# An antibody Fv against a Paenibacillus gamma-glutamylcyclotransferase family protein

Our story began with an aspartate, set in a strand just past a loop, where the antibody's two chains met. It belonged to our target, a gamma-glutamylcyclotransferase family protein from Paenibacillus. All structures and binding effects here came from computation rather than measurement.

The target: MRNEKTHLLFVYGTLRLGESNHGLLEGSRCAVPEACIEGTLVDTGYGYPAVRQGTGRVYGEIYEIDEETLRRIDALEDYYGPGDPRNLYERVQTTAGTDRGDIPVLAYVSDRFAGASPIPSGDWRQYRKAKTS

The starting Fv, numbered sequentially along each chain: VH: EVQLQQSGAELVKPGASVKLSCTASGFSLTSSYIHWVKQRPEQGLEWIGRIDTLNGKTKYDPKFQGKATITADTSSNSAYLQLSSLTSEDTAVYYCSRREFFSQNDYWGQGTLVTVSA VL: DIQMTQSPSSLSASLGGKVTITCKASQDILDALAWYQHKPGKGPRLLIHYASTSAPGIPSRFSGSGSGRDYSFSISNLEPEDIATYYCLQSLDGYTFGGGTKLEIK

The predicted pose of the binder on its target:
């Protein structure tokens, strides 16, 4: 029954449930509502976060998505292919930690925001709500 | 350099308990998943369980429920495996391990031999 | 619990040859599958993760493939240093190692 390509996407920013771009995941199943990846979460200063390499913990959610949804999210993230110099975010394969195990996921990460302020909690939704209070 | 250094070999009697250590150097155990793996002589690898050092939550293979207790102490940068009610079936080499998710590097301790002998 | 069935339990092959090892999971493990090399007196060495992605520094003659429940691992251009026991590992729900495959080179 599995003749279509399905991807697992880890989302940590504007694609999370209750965030501005979550509508792109409408119709996609939330496979894991609480997950984390390794990295340093930063506030880009433009109303969205990024993850760069680091040993911190970044919290988010895992969705099962099809190829059409993946292409739409690639466009949102300004991803044009592996290592393309135009990429704002790189789509990478990494591991998400969950209560049950270690799951391979796609994630959008970026080293382009080197001067951006770290978010120590690793939780964009918590951070964003604290800023608007 | 990232390393996991395990405590030395143990010779223990049946019915006793033993506590093995795994100390990290080159990184801090503040938000890591540390796994423990058993290998009996001439046998395959068996997963015992893991600990999330951030919050102390553990998950065990059902076979090791009640036998193994995994803990961590971030102040000593160490994880521990305690084995209780030892029998000859507990004679094995025990490994600790951590995988870096972003770099995909995988780190294993050198192993600790536990010998249970009357 | 997720069970992993690894075949064969042992292999014998010639230098420069190719071998293939398989693992079958009791359920779909969503590519949460790794391959390890283990030599006596050393800790296991990660070769392949996510079913098909090489770990850092691993030669391309080690390769993995498969999806769902069915996974394969191959070593091409066999070298004397490849004498070892090889294990698959699922990580979707806890860890489960396969039973292992002892590789000998004649």

That aspartate, Asp102, formed a salt bridge with heavy-chain Arg50 and hydrogen bonds with light-chain Ser91 and Tyr95. Each design was compared with the best so far, which I'll call the parent.

## The rim and CDR-H3

If the binder took on heavy-chain p.Gln104Thr and light-chain p.Asp28Gln, its engagement with the target was predicted to be preserved. Gln104 in CDR-H3 had only grazed target Gln93, Thr94 and Thr95. Threonine made no lasting contact, nor did either residue at light-chain 28, so we kept the parent.

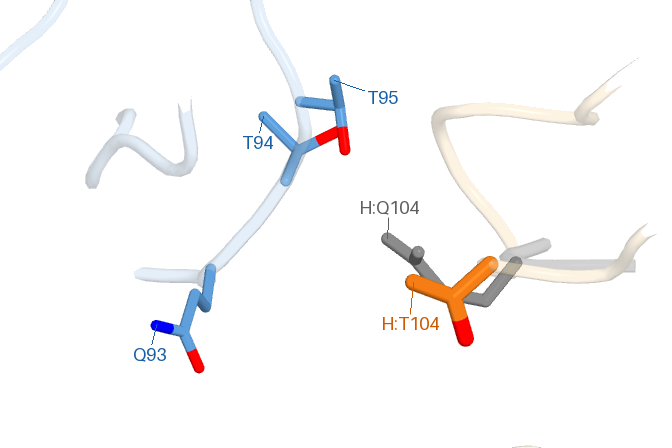
Heavy-chain p.Gln104Thr beside target Gln93, Thr94 and Thr95, with the old side chain gray, the new one orange and target residues blue. These views use one predicted model apiece and draw its polar contacts as dashes; the text goes by what most predictions agree on, which may be fewer bonds.

As far as predicted binding went, light-chain p.Leu30Gly was neutral. This CDR-L1 leucine had rested on target Leu8, while glycine merely brushed Pro104. That hydrophobic contact apparently counted for little, and the parent stayed.

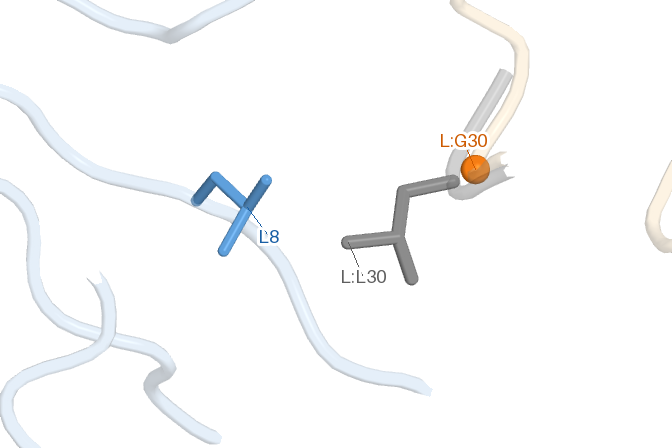
Light-chain p.Leu30Gly beside target Leu8.

In the variant with heavy-chain p.Phe102Trp and light-chain p.Ser91Thr, the modelled bond with the target was stronger than in the parent. Phe102 in CDR-H3 had lain against target Gln53 and Val109. Tryptophan also covered Glu38, Gly39 and Arg52, with a backbone hydrogen bond to Glu38. Thr91 kept serine's bonds to target Asp102. The broader ring was a plausible explanation, though neither swap was tested alone. This became the parent.

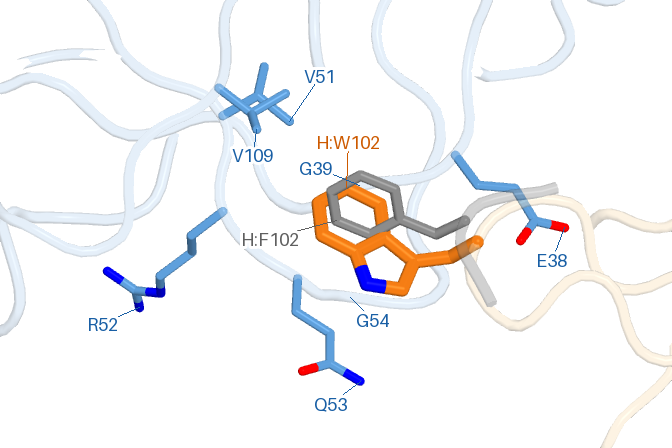
Heavy-chain p.Phe102Trp among target Glu38, Gly39, Arg52, Gln53 and Val109.

Combining heavy-chain p.Leu54Phe and p.Phe101His with light-chain p.Gly94Asp hurt predicted binding badly. In the parent, Leu54 leaned on target Arg57, Phe101 on Glu38, Thr95 and Asp102, and Gly94 bonded backbone to backbone with Arg100. The variant could not be placed reliably, so its contacts offered no explanation.

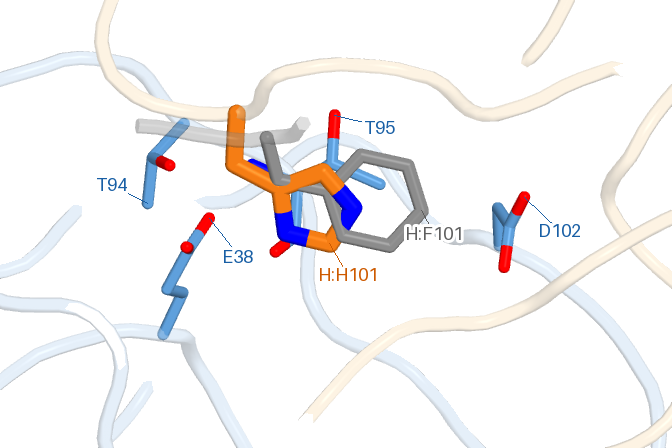
Heavy-chain p.Phe101His with target Glu38, Thr94, Thr95 and Asp102.

## CDR-L1 and its neighbours

With heavy-chain p.Leu54Val and p.Arg98Lys plus light-chain p.Leu30Arg, computed binding came out stronger than for the parent. Val54 still touched target Arg57, and Lys98 kept the salt bridge to Glu38. Arg30 retained the Leu8 contact while adding a hydrogen bond to Thr6 and a salt bridge to Glu64. A long stalk with a charged tip seemed suited to that mixed patch, although the credit could not be divided. All three swaps were carried forward.

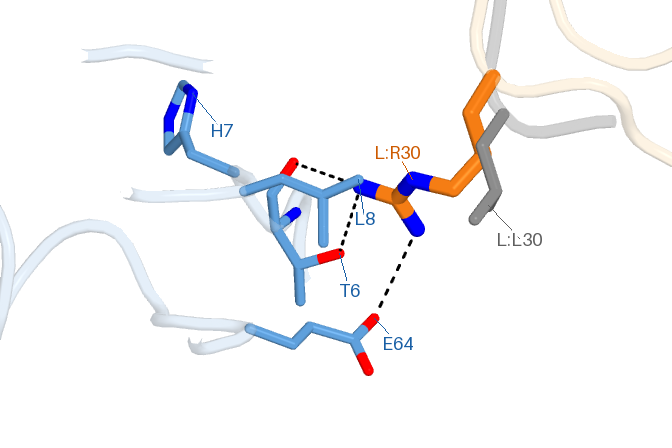
Light-chain p.Leu30Arg beside target Thr6, His7, Leu8 and Glu64.

If the light chain took on p.Arg30Ser, p.Gly94Tyr and p.Tyr95Asn, engagement was expected to be severely impaired. Ser30 touched target Leu8 but lost Thr6 and Glu64. In CDR-L3, Tyr94 kept the backbone bond to Arg100, while Asn95 gave up tyrosine's hold on Gly101 and Asp102. Losses at two separate patches may have added up.

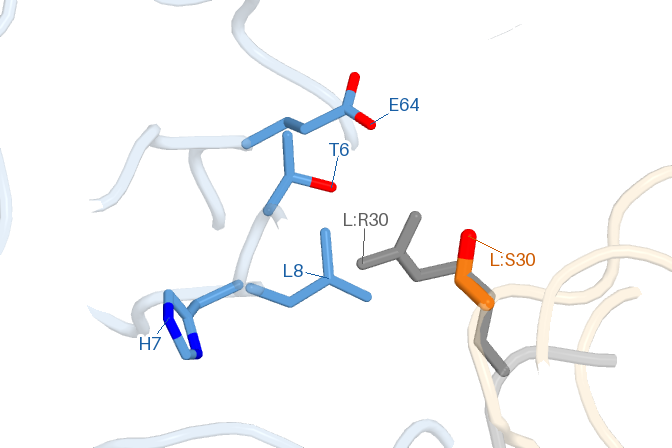
Light-chain p.Arg30Ser beside target Thr6, Leu8 and Glu64.

## Around target Glu38 and Asp102

For predicted binding, heavy-chain p.Phe101Val was detrimental. Valine kept the backbone bond and packing with target Glu38, but no longer reached Thr95 or Asp102. Since this swap came alone, we could infer that the ring's reach mattered, and that a small hydrophobic side chain fell short.

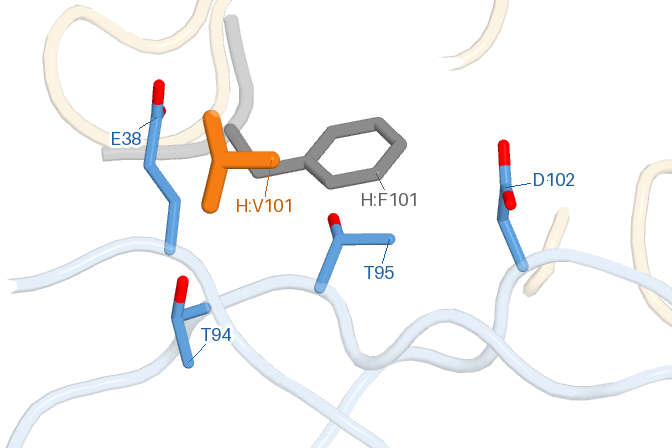
Heavy-chain p.Phe101Val with target Glu38, Thr94, Thr95 and Asp102.

In the design carrying heavy-chain p.Lys59Gly with light-chain p.Thr91Asp and p.Gly94Tyr, the modelled bond was far weaker than in the parent. Lys59 and Gly94 had both contacted target Arg100, and Thr91 had bonded to Asp102. Placing one carboxylate near another might have caused repulsion, but with no dependable structure that remained a guess.

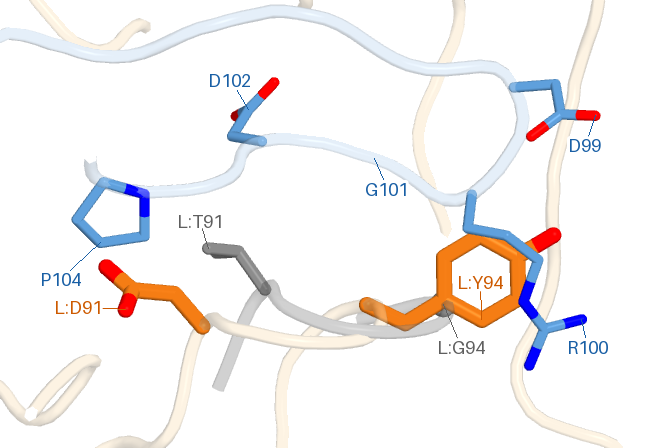
Light-chain p.Thr91Asp and p.Gly94Tyr along target Asp99, Arg100, Gly101, Asp102 and Pro104.

The heavy-chain pair p.Ser31Leu and p.Trp102Asn hurt computed binding greatly. Ser31 in CDR-H1 had skimmed target Thr55 and Arg57, and leucine settled on Gly56. Asn102 hydrogen-bonded to Glu38 and Thr94 but abandoned Gly39, Val51, Arg52, Gln53 and Val109. Polar bonds perhaps could not replace so much covered surface, though Leu31 may have shared the blame.

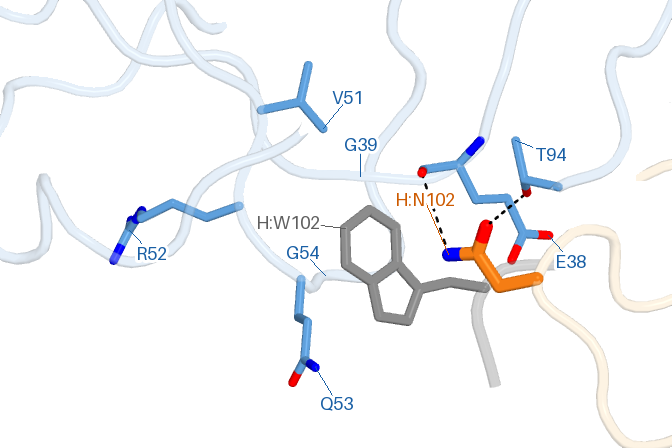
Heavy-chain p.Trp102Asn among target Glu38, Gly39, Val51, Arg52, Gln53 and Thr94.

With heavy-chain p.Ser32Ala and p.Arg50Asn plus light-chain p.Tyr95Arg, predicted binding came out far weaker than for the parent. Ala32, like serine, scarcely met target Arg57. Asn50 in CDR-H2 lost arginine's bond to the Thr98 backbone and its salt bridge to Asp102. Arg95 supplied a new bridge to Asp102, but without tyrosine's packing. A positive charge nearby was apparently not enough.

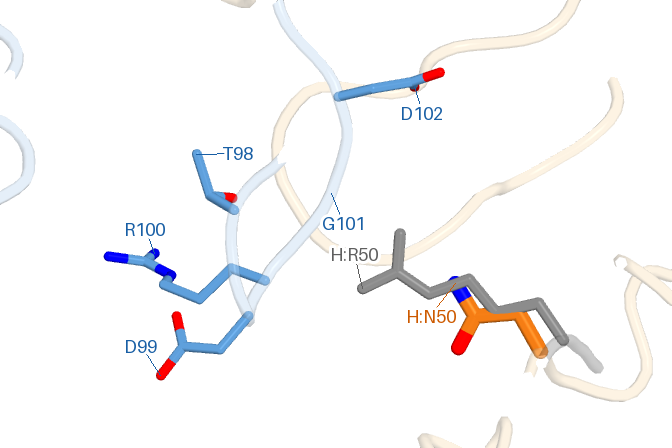
Heavy-chain p.Arg50Asn beside target Thr98, Asp99, Arg100, Gly101 and Asp102.

If the binder took on heavy-chain p.Ser31Leu and p.Tyr33Phe with light-chain p.Tyr95Pro, its engagement was predicted to be greatly impaired. Ser31 had been marginal, Tyr33 had rested on target Gly97, and Tyr95 had held Gly101 and Asp102. Proline could not donate tyrosine's hydrogen bond and might have bent the loop, but no trustworthy complex emerged to tell us.

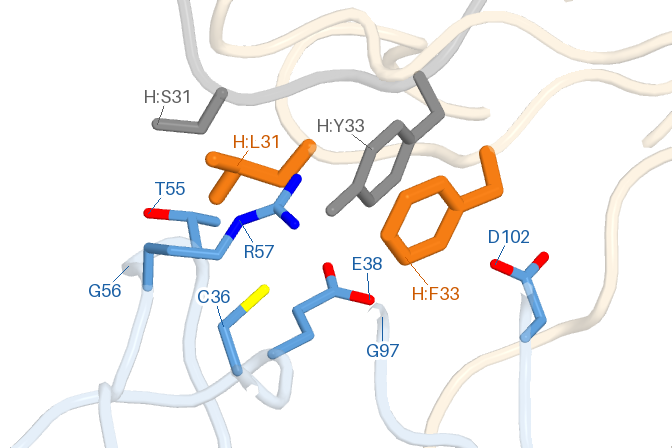
Heavy-chain p.Tyr33Phe and p.Ser31Leu near target Cys36, Thr55, Gly56, Arg57 and Gly97.

As far as modelled binding went, heavy-chain p.Lys98Arg, a return to the starting residue, was beneficial. Both side chains formed the salt bridge to target Glu38. With arginine, however, heavy-chain Phe101 reached Gly97, heavy-chain Gln104 bonded to Thr95, and light-chain Tyr50 bonded to the Thr94 backbone. Its broader charged group may have seated the loops better. This became the parent, and suggested that the earlier gain had come despite the lysine.

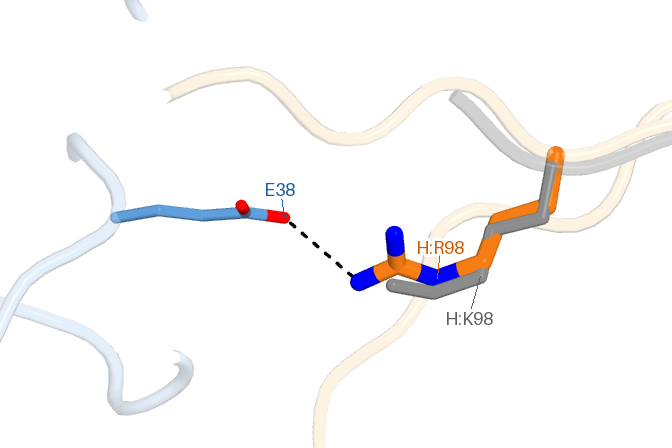
Heavy-chain p.Lys98Arg beside target Glu38.

## The light-chain loops and CDR-H3

In the variant with heavy-chain p.Trp102Phe and light-chain p.Arg30Tyr and p.Thr91Ser, the predicted bond was much weaker than in the parent. Phe102 kept its backbone bond to target Glu38 but packed only against Gln53. Tyr30 lost Thr6, Leu8 and Glu64, just grazing Pro104. Ser91 matched threonine's contacts, which cast suspicion on the other two swaps.

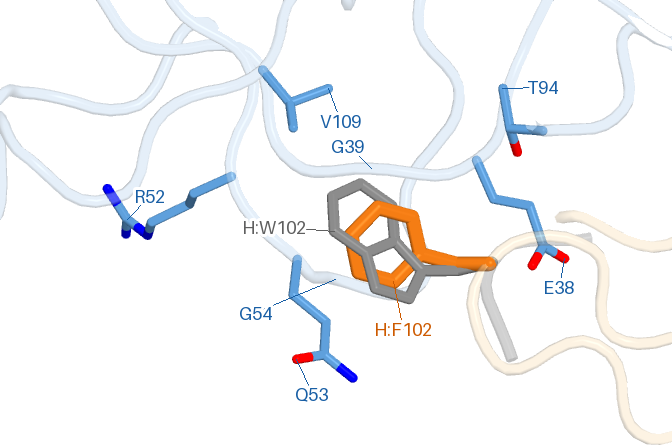
Heavy-chain p.Trp102Phe among target Glu38, Gly39, Arg52, Gln53 and Val109.

The light-chain pair p.Asp31Asn and p.Ala32Ser was neutral for computed binding. Position 31 stayed at the fringe of target Pro104, while position 32 shifted from Pro104 to Ile103. Light-chain Thr91 gained a hydrogen bond to Asp102 as heavy-chain Arg50 lost its salt bridge there, perhaps an even trade. We kept the parent.

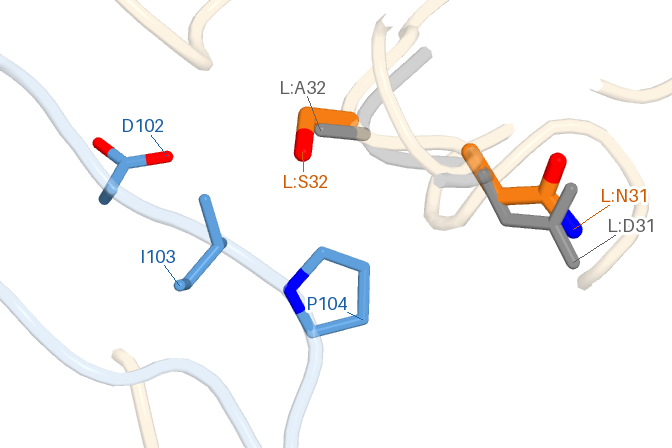
Light-chain p.Ala32Ser and p.Asp31Asn beside target Asp102, Ile103 and Pro104.

With heavy-chain p.Arg98Ala and light-chain p.Tyr95Leu, predicted binding came out about equal to the parent's. Ala98 lost the bridge to target Glu38 and only brushed Arg100, while Leu95 moved from Gly101 and Asp102 to Asp99 and Arg100. But the antibody sat in a different pose, so this said little about either residue's worth in the original one. The parent stayed.

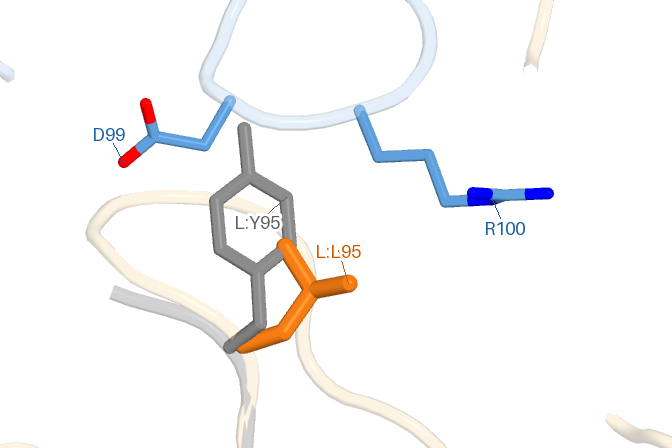
Light-chain p.Tyr95Leu near target Asp99 and Arg100, with the old binder laid onto the new pose.

If the light chain took on p.Arg30Ile and p.Gly94Tyr, engagement was expected to be sharply impaired. Ile30 kept target Leu8 but lost Thr6 and Glu64. Tyr94 kept its backbone bond to Arg100, yet heavy-chain Lys59 and light-chain Asp93 stopped packing against that arginine. Lost polar contacts, crowding by the ring, or both could have been responsible.

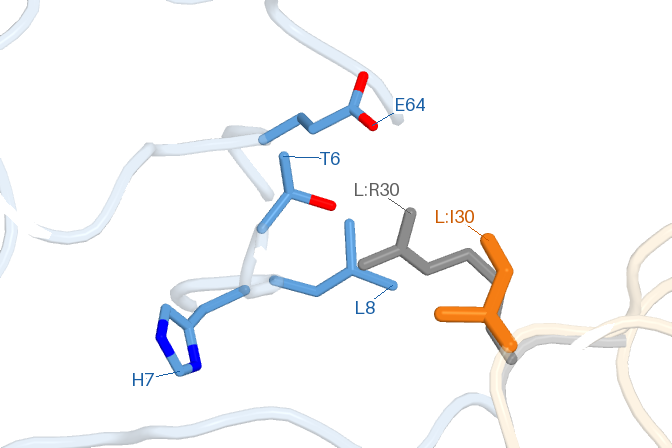
Light-chain p.Arg30Ile beside target Thr6, Leu8 and Glu64.

## The whole interface

The best design carried heavy-chain p.Leu54Val and p.Phe102Trp with light-chain p.Leu30Arg and p.Ser91Thr. It was predicted to bind far better than the start, with a confidently modelled interface.

Its sequence: VH: EVQLQQSGAELVKPGASVKLSCTASGFSLTSSYIHWVKQRPEQGLEWIGRIDTVNGKTKYDPKFQGKATITADTSSNSAYLQLSSLTSEDTAVYYCSRREFWSQNDYWGQGTLVTVSA VL: DIQMTQSPSSLSASLGGKVTITCKASQDIRDALAWYQHKPGKGPRLLIHYASTSAPGIPSRFSGSGSGRDYSFSISNLEPEDIATYYCLQTLDGYTFGGGTKLEIK

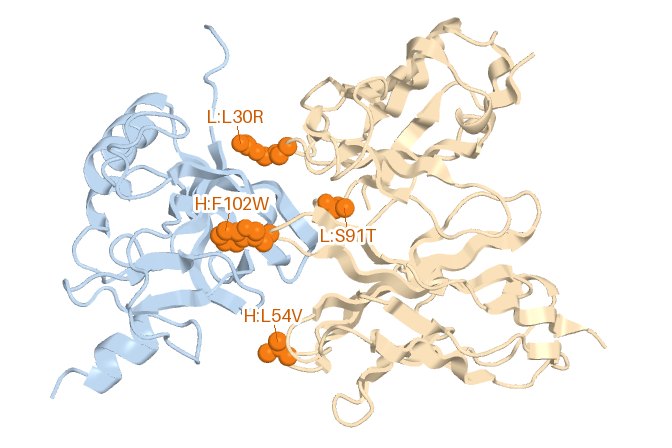
The final complex, with the target pale blue, the binder pale orange and the side chains that differ from the start as orange spheres.

So what did this target want? The predictions favored large aromatics in CDR-H3: Phe101 spanning target Glu38 to Asp102, and Trp102 covering Gly39, Arg52, Gln53 and Val109. They preferred arginine to lysine at heavy-chain 98, opposite Glu38, and favored designs with light-chain Arg30 reaching Thr6 and Glu64. Around target Asp102, they favored keeping heavy-chain Arg50, light-chain Tyr95 and a small hydroxyl side chain at light-chain 91.

They argued against shrinking either CDR-H3 aromatic, losing light-chain Arg30, or replacing light-chain Gly94 beside target Arg100. Of those warnings, only the one for heavy-chain Phe101 rested on a single swap; the others came from combinations and were less certain.